Q: The target is the 3'(2'),5'-bisphosphate nucleotidase CysQ from Rhodobacterales.

Target sequence: MQDLDTIKKAAIEASKIALSYSDKNFKTWDKDAGAGPVTEVDIEIDNFLRTFLLKCEPDYGWLSEETEDNTARLGKSKVFIVDPIDGTRSFIAGDKTWAHSIAVAEKGKPIAAVVYLPRMDLLYTAEIGNGAFLNGEKITVSEVCDLMDAKILAKNRCLKKRIGKMDSQTF

Starting binder: GYSSELFLLADEDEDRLYISPFELNEDTGRIEEGIVMAASKDEISVFSVKPDINADDYDDDELADALLDKIEERLNS

The predicted pose of the binder on its target:
Amino acid sequence: MQDLDTIKKAAIEASKIALSYSDKNFKTWDKDAGAGPVTEVDIEIDNFLRTFLLKCEPDYGWLSEETEDNTARLGKSKVFIVDPIDGTRSFIAGDKTWAHSIAVAEKGKPIAAVVYLPRMDLLYTAEIGNGAFLNGEKITVSEVCDLMDAKILAKNRCLKKRIGKMDSQTF
Amino acid sequence: GYSSELFLLADEDEDRLYISPFELNEDTGRIEEGIVMAASKDEISVFSVKPDINADDYDDDELADALLDKIEERLNS
């Protein structure tokens, strides 16, 4: 199974767990000072992803935001890198802007990655040699720059661009 | 309270996209640590960024540039 297809499927399955809690209380606590909150849902998804991904690829290493790192991953050619819920405060508040983040790194360099925001129906993927995609459609820097008027922080919108060089003759 | 904002940023010079939800403390304006996926044709990076910036100090375009600068500092460190 290709690495991107594996982590994409994993992110989609993780979202089913996360969305099962949309109407329920769950335990929440603070990590170390300044590290922000974590919930029992983060832990449940972390455990699920570890089981699911390592069943697919038993020889890969494991690095997770919610699991203590150890040296076992250092002998592996490929490693899964996971943040079960990125944006935990938004998740706790019942807002939409939170994600499952999963990557595969080969010899320390990511070769495939997923950022899935299930409440916004936004599946961002990237793969070495193929670039980046949103919901299966390729996205490029020029298309993102054309969307520069879309709000990034303005009240639950996302998108911004790096100001390109404007030293051309437009002035 | 807090909100999480999705940033989709682009660096035209490097032909690179950055994708990350960041959490904003709405009471203070502080942008908290987030995970960034950075992708170009031949390179992917996934890393955490603690921007140490305040969104209240910027309009939307200025904030995008400031955040991108912090992301690129972390990417190149």

A: Every structure and binding outcome here is a computed prediction, not a measurement.

Q: Binder Leu17 rests against target Ile139, Val141 and Val144, binder Ile35 meets target Asp83 and Asp86, and binder Lys41 hydrogen-bonds to target Gly129, backbone to backbone. After Leu17Phe, Ile35Val and Lys41Leu, how well does it bind?

A: Probably less well than before. The variant has no reliable predicted placement, so the contacts offer no explanation. The starting design remains the template.

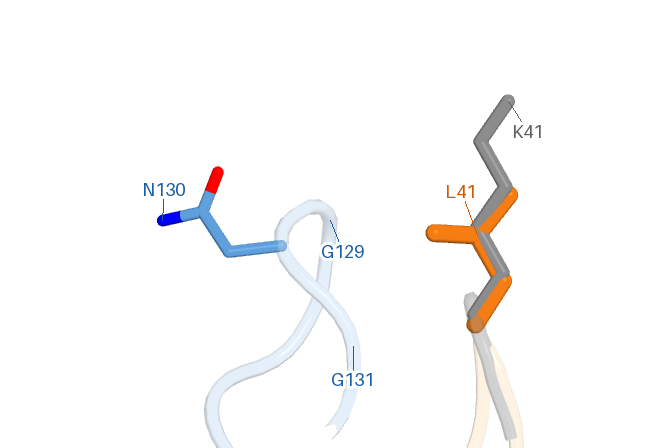
Lys41Leu near target Gly129, Asn130 and Gly131, with the old side chain gray, the new one orange and the target's residues blue. Each close-up shows one of several predicted models, with close polar atoms joined by dashes; the description keeps to bonds found in a majority of the models.

Q: Is Ile35Ser, at the strand position against target Asp83 and Asp86, something I'd regret ordering?

A: No, predicted binding improves greatly, and this becomes the template. Ser35 hydrogen-bonds to target Asp86, the binder shifts, and its Ser4 gains a backbone hydrogen bond to target Ser90. A small hydroxyl likely suits this acidic spot better than a hydrocarbon.

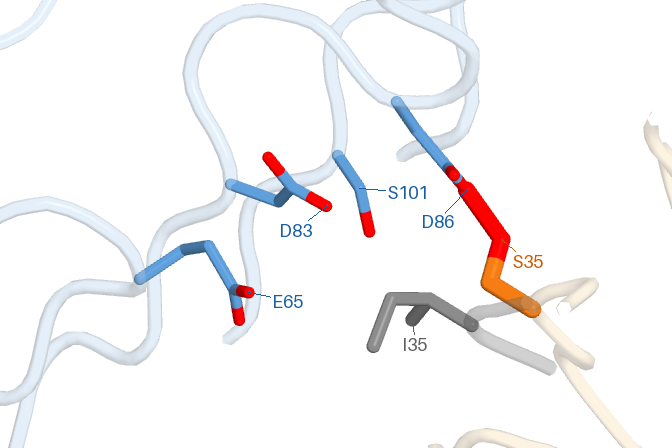
Ile35Ser with target Glu65, Asp83, Asp86 and Ser101.

Q: Binder Glu5 forms a salt bridge with target Arg162, Leu9 touches target Leu159, and Arg16 grazes target Val141. What happens with Glu5Gln, Leu9Val and Arg16Ile?

A: Predicted binding gets much weaker, so the template stays. In a shifted pose, Gln5 meets target Thr97, Met120 and Lys151, Val9 meets Val141, Val144 and Ala154, and Ile16 meets Ile163. These contacts may not repay the loss of the salt bridge and of binder Ser4's hydrogen bonds to target Ser90 and Thr97.

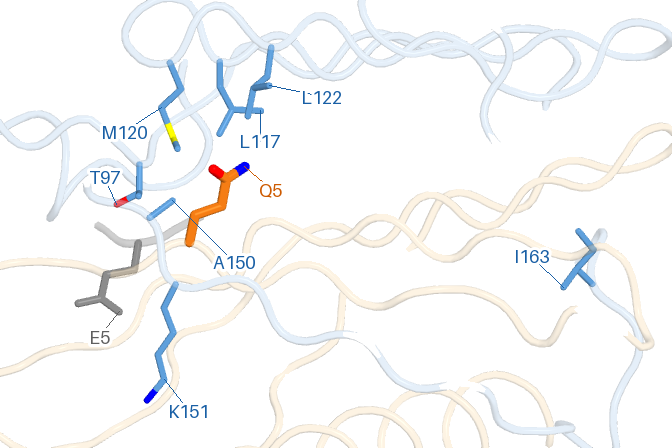
Glu5Gln with surrounding target residues, including Thr97, Met120 and Lys151.

Q: Binder Glu23 pairs with target Arg89 and hydrogen-bonds to the backbone from Thr88 to Ser90. Binder Lys41 holds target Gly129, and Val46 brushes target Ala103 and its neighbors. Is the Glu23Lys, Lys41Leu, Val46Thr variant worse than the template?

A: Yes, it is predicted to be far worse, and is dropped. The pose moves, with Leu41 keeping the backbone bond and Thr46 making little contact. Lys23 touches only target Gly87. Putting a positive charge near Arg89 is the likeliest problem, though it isn't tested alone.

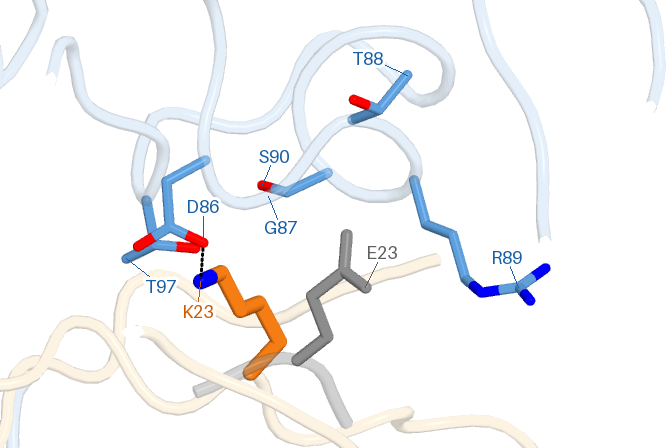
Glu23Lys with target Gly87, Thr88, Arg89 and Ser90.

Q: Binder Leu17 lies against target Ile139, Thr140, Val141 and Val144, Ile19 against target Tyr124, and helix residue Glu72 has no lasting contact. Predict the consequence of Leu17Phe, Ile19Val and Glu72Ala.

A: Probably much weaker engagement, leaving the template unchanged. Val19 still reaches Tyr124, and Ala72 stays clear. Phe17 touches target Ala132 and Ile139 but loses both valines, so a rigid ring may fit this patch poorly. Binder Ser4 also loses its backbone bond to target Ser90.

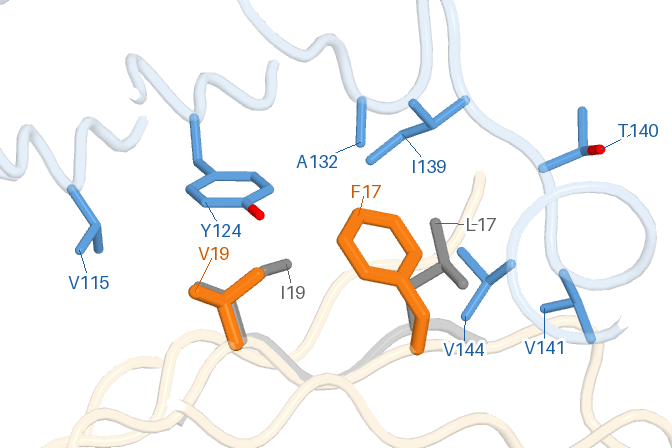
Leu17Phe and Ile19Val with target Tyr124, Ala132, Ile139, Val141 and Val144.

Q: Binder Leu17 has those same partners. In the binder's helix, Asp65 skims target Ala154 and Leu68 has no steady partner. After Leu17Ile, Asp65Pro and Leu68Gln, how well does it bind?

A: Probably better than before, and all three carry forward. Ile17 nestles against target Ala132, Ile139 and Val141, while neither helix position holds a contact. The pose shifts, costing binder Ser4 two hydrogen bonds. Isoleucine favors strands and may fit better, but this variant cannot separate the mutations.

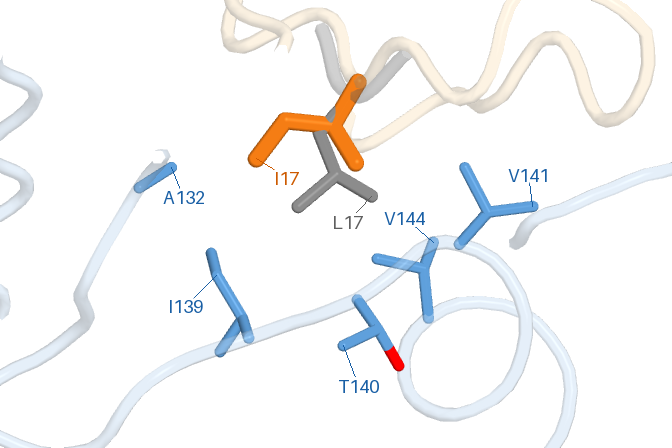
Leu17Ile with target Ala132, Ile139, Thr140, Val141 and Val144.

Q: Binder Leu8, on the first strand, leans on target Val144. Would I regret ordering Leu8Ile?

A: Not really; predicted binding is about the same, and the template keeps leucine. The pose adjusts and Ile8 meets target Tyr124, apparently trading one hydrophobic contact for a comparable one.

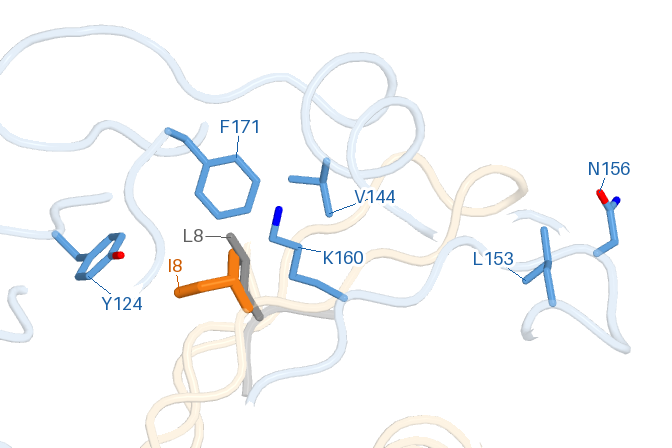
Leu8Ile with nearby target residues, including Tyr124 and Val144.

Q: Binder Glu23 bridges to target Arg89 and bonds to the backbone of Arg89 and Ser90. Binder Val46 lightly touches target Ala103, Pro110 and Ala113, and Pro65 has no steady contact. What happens with Glu23Gln, Val46Ile and Pro65Lys?

A: Binding is expected to weaken, so none is kept. In an altered pose, Ile46 presses on target Pro110 and Lys65 finds no partner. Gln23 keeps the Arg89 backbone bond but loses the Ser90 bond and the salt bridge. The missing charge plausibly contributes.

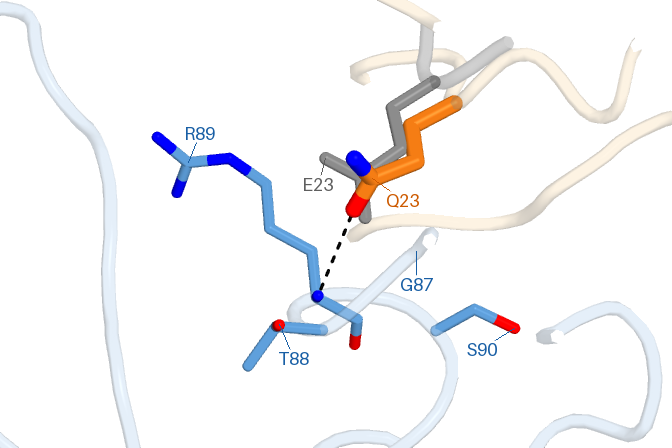
Glu23Gln with target Gly87, Thr88, Arg89 and Ser90.

Q: Binder Ile17 contacts target Ala132, Ile139 and Val141. Is the Ile17Leu reversal worse than the template?

A: Yes, it is predicted to be worse, so isoleucine stays. Leu17 regains target Thr140 and Val144 but loses Ala132. This isolates position 17 and suggests that isoleucine's shape matters more than touching additional residues.

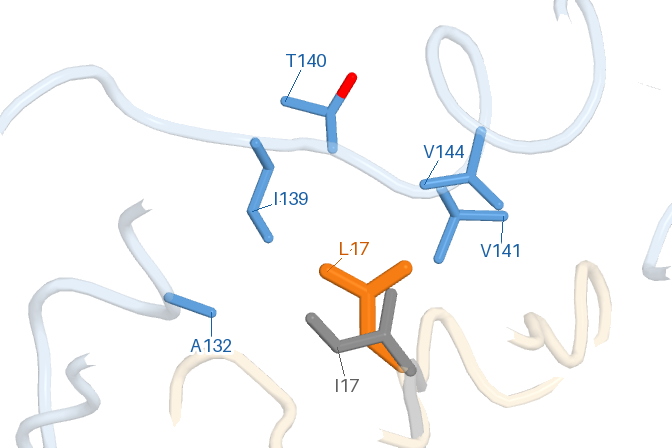
Ile17Leu with target Ala132, Ile139, Thr140, Val141 and Val144.

Q: Binder Leu6 touches target Leu117, Phe7 has no stable contact, and Met37 lies across target Ala113, Val115, Tyr124 and Ala126. Predict the consequence of Leu6Val, Phe7Met and Met37Asn.

A: Probably far weaker engagement, and the template stands. No dependable pose emerges, so any reason is tentative, but a short polar asparagine seems ill suited to the hydrophobic surface that methionine covers.

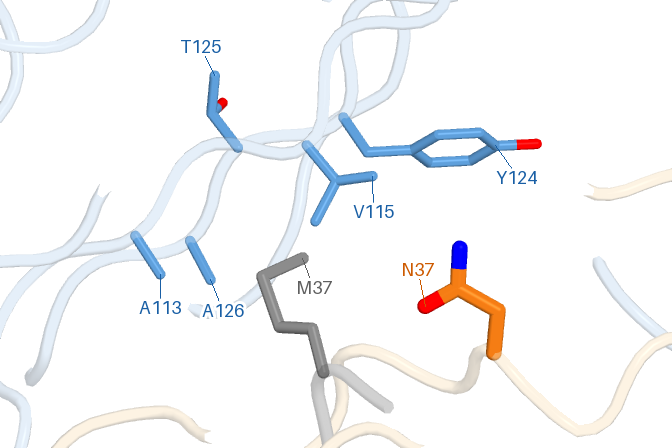
Met37Asn, overlaid on the template's pose, with target Ala113, Val115, Tyr124 and Ala126.

Q: Binder Glu5 now only grazes target Thr97 and Asn156, Leu8 meets target Val144, and Ile19 meets target Tyr124. After Glu5Gln, Leu8Met and Ile19Leu, how well does it bind?

A: Probably much less well, so these are discarded. Without a trustworthy pose, contacts cannot explain why. Glu5Gln has now appeared in two poorly rated variants, but never alone.

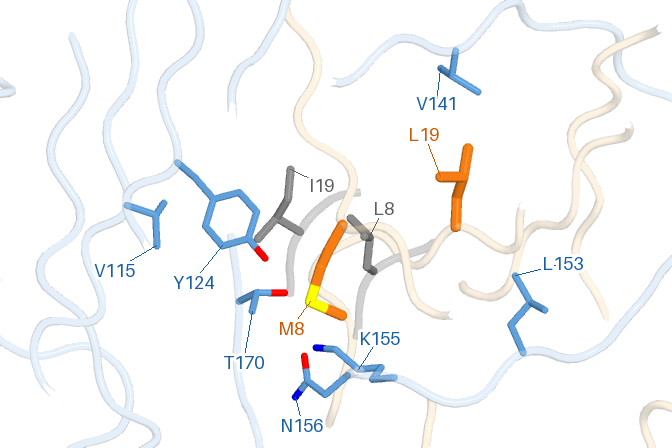
Leu8Met and Ile19Leu with nearby target residues, including Val115, Tyr124 and Val141.

Q: Binder Asp11 and Arg16 just brush target Val141, while Glu23 grips target Arg89 and Ser90. Would I regret ordering Asp11Pro, Arg16Lys and Glu23Ala?

A: Probably; predicted binding gets far worse, and the template is retained. The binder moves, Pro11 loses contact, Lys16 still brushes Val141, and Ala23 touches target Thr97. Losing the salt bridge and hydrogen bonds may be responsible, and proline could also distort the first strand.

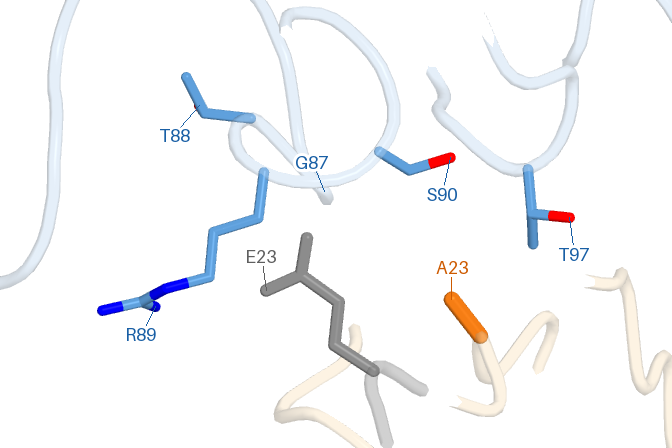
Glu23Ala with target Gly87, Arg89, Ser90 and Thr97.

Q: Binder Ser35 hydrogen-bonds to target Asp86. What happens if we go with Ser35Leu?

A: Predicted binding falls sharply, so serine stays. Leu35 sits against Asp86 but cannot hydrogen-bond with its side chain. As with the original isoleucine, crowding a carboxylate with hydrocarbon is likely costly.

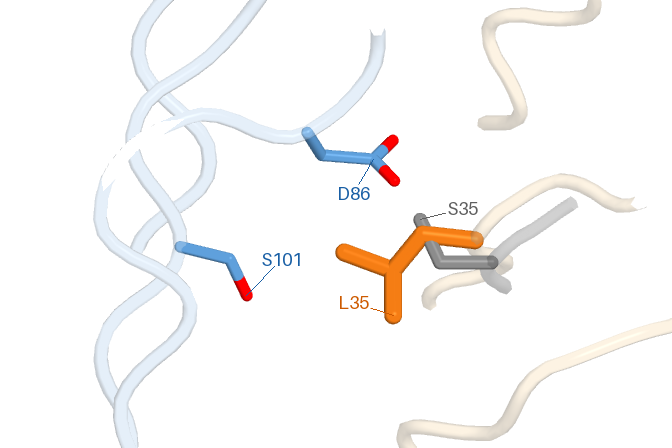
Ser35Leu with target Asp86 and Ser101.

Q: Binder Pro21, in the second strand, hardly reaches target Asp86 and Thr97, while Val49 and Pro65 have no steady partners. Is the Pro21Leu, Val49Ile, Pro65Asp variant worse than the template?

A: No, it is predicted to be better, and becomes the template. Leu21 settles against target Asp86, Thr97 and Trp98, while Ile49 and Asp65 make no lasting contact. Binder Glu23 loses some contacts but keeps its salt bridge. Leucine may fill empty space, and removing prolines may steady the strand and helix, so the credit is unresolved.

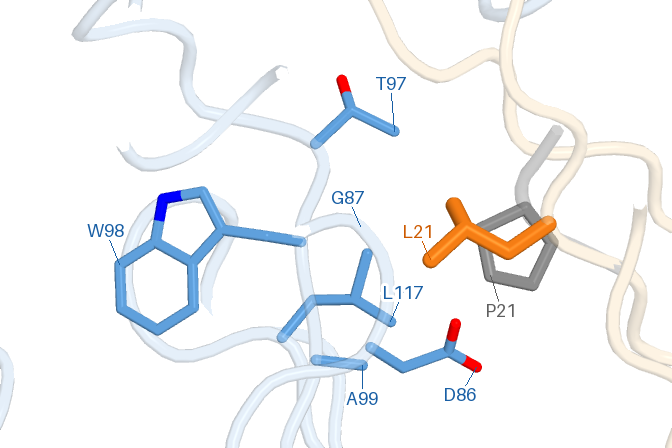
Pro21Leu with nearby target residues, including Asp86, Thr97 and Trp98.

Q: Binder Leu6 skims target Thr97, Leu122, Tyr124 and Asn156, and Glu43 skims target Ile128. Binder Ile44 covers target Pro110, Ile111 and Ala126 through Ile128. Predict the consequence of Leu6Trp, Glu43Asp and Ile44Leu.

A: Probably weaker engagement, so the template holds. Trp6 meets target Leu117 and Tyr124, Asp43 forms a salt bridge with target Lys109, and Leu44 adds target Ala112 and Ala113 while losing Glu127. These mostly favorable-looking contacts don't explain the decline.

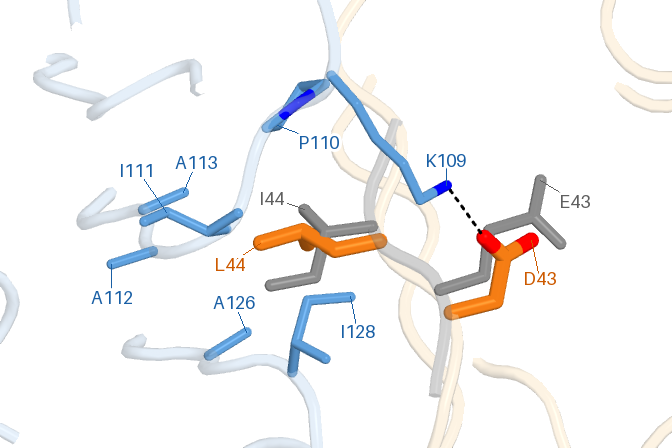
Ile44Leu and Glu43Asp with target residues including Lys109, Pro110, Ala126 and Ile128.

Q: Which design is best overall?

A: The template that combines Leu17Ile, Pro21Leu, Ile35Ser, Val49Ile and Leu68Gln, with position 65 back at aspartate. It is predicted to bind far better than the start, with a confidently modelled interface.

Final binder: GYSSELFLLADEDEDRIYISLFELNEDTGRIEEGSVMAASKDEISVFSIKPDINADDYDDDELADALQDKIEERLNS

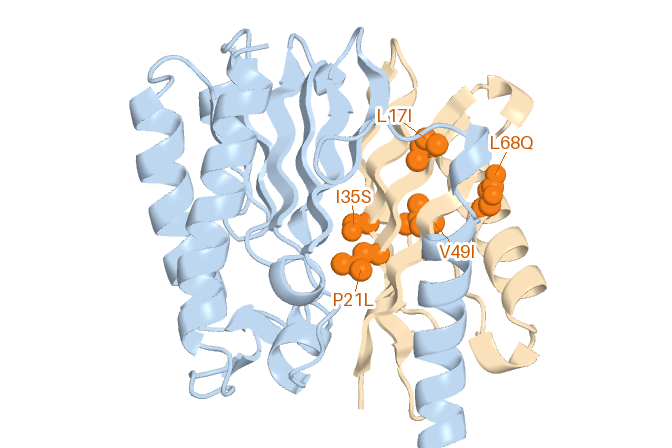
The whole final complex, with the target pale blue, the binder pale orange and side chains that differ from the start as orange spheres.

Q: What does this target want from a binder?

A: The predictions most clearly favor a small hydrogen-bonding serine at binder position 35, facing target Asp86, and isoleucine over leucine at 17, against target Ile139 and Val141. Single mutations support both.

With less certainty, they favor glutamate at 23 for target Arg89 and leucine at 21 beside target Thr97 and Trp98. The modelled interface also rests on hydrophobic binder side chains: Met37 on target Ala113, Val115 and Ala126, Ile19 on Tyr124, and Ile44 between Pro110 and Ile128. Position 8 accepts leucine or isoleucine. Polar links come from binder Ser4 to target Ser90, Asp60 to Arg157, and the Lys41 backbone to Gly129.

The predictions argue against bulky hydrophobic residues at 35. From combined mutations only, they also discourage phenylalanine at 17, asparagine at 37 and removing the negative charge at 5 or 23. Extra contacts alone do not ensure better predicted binding.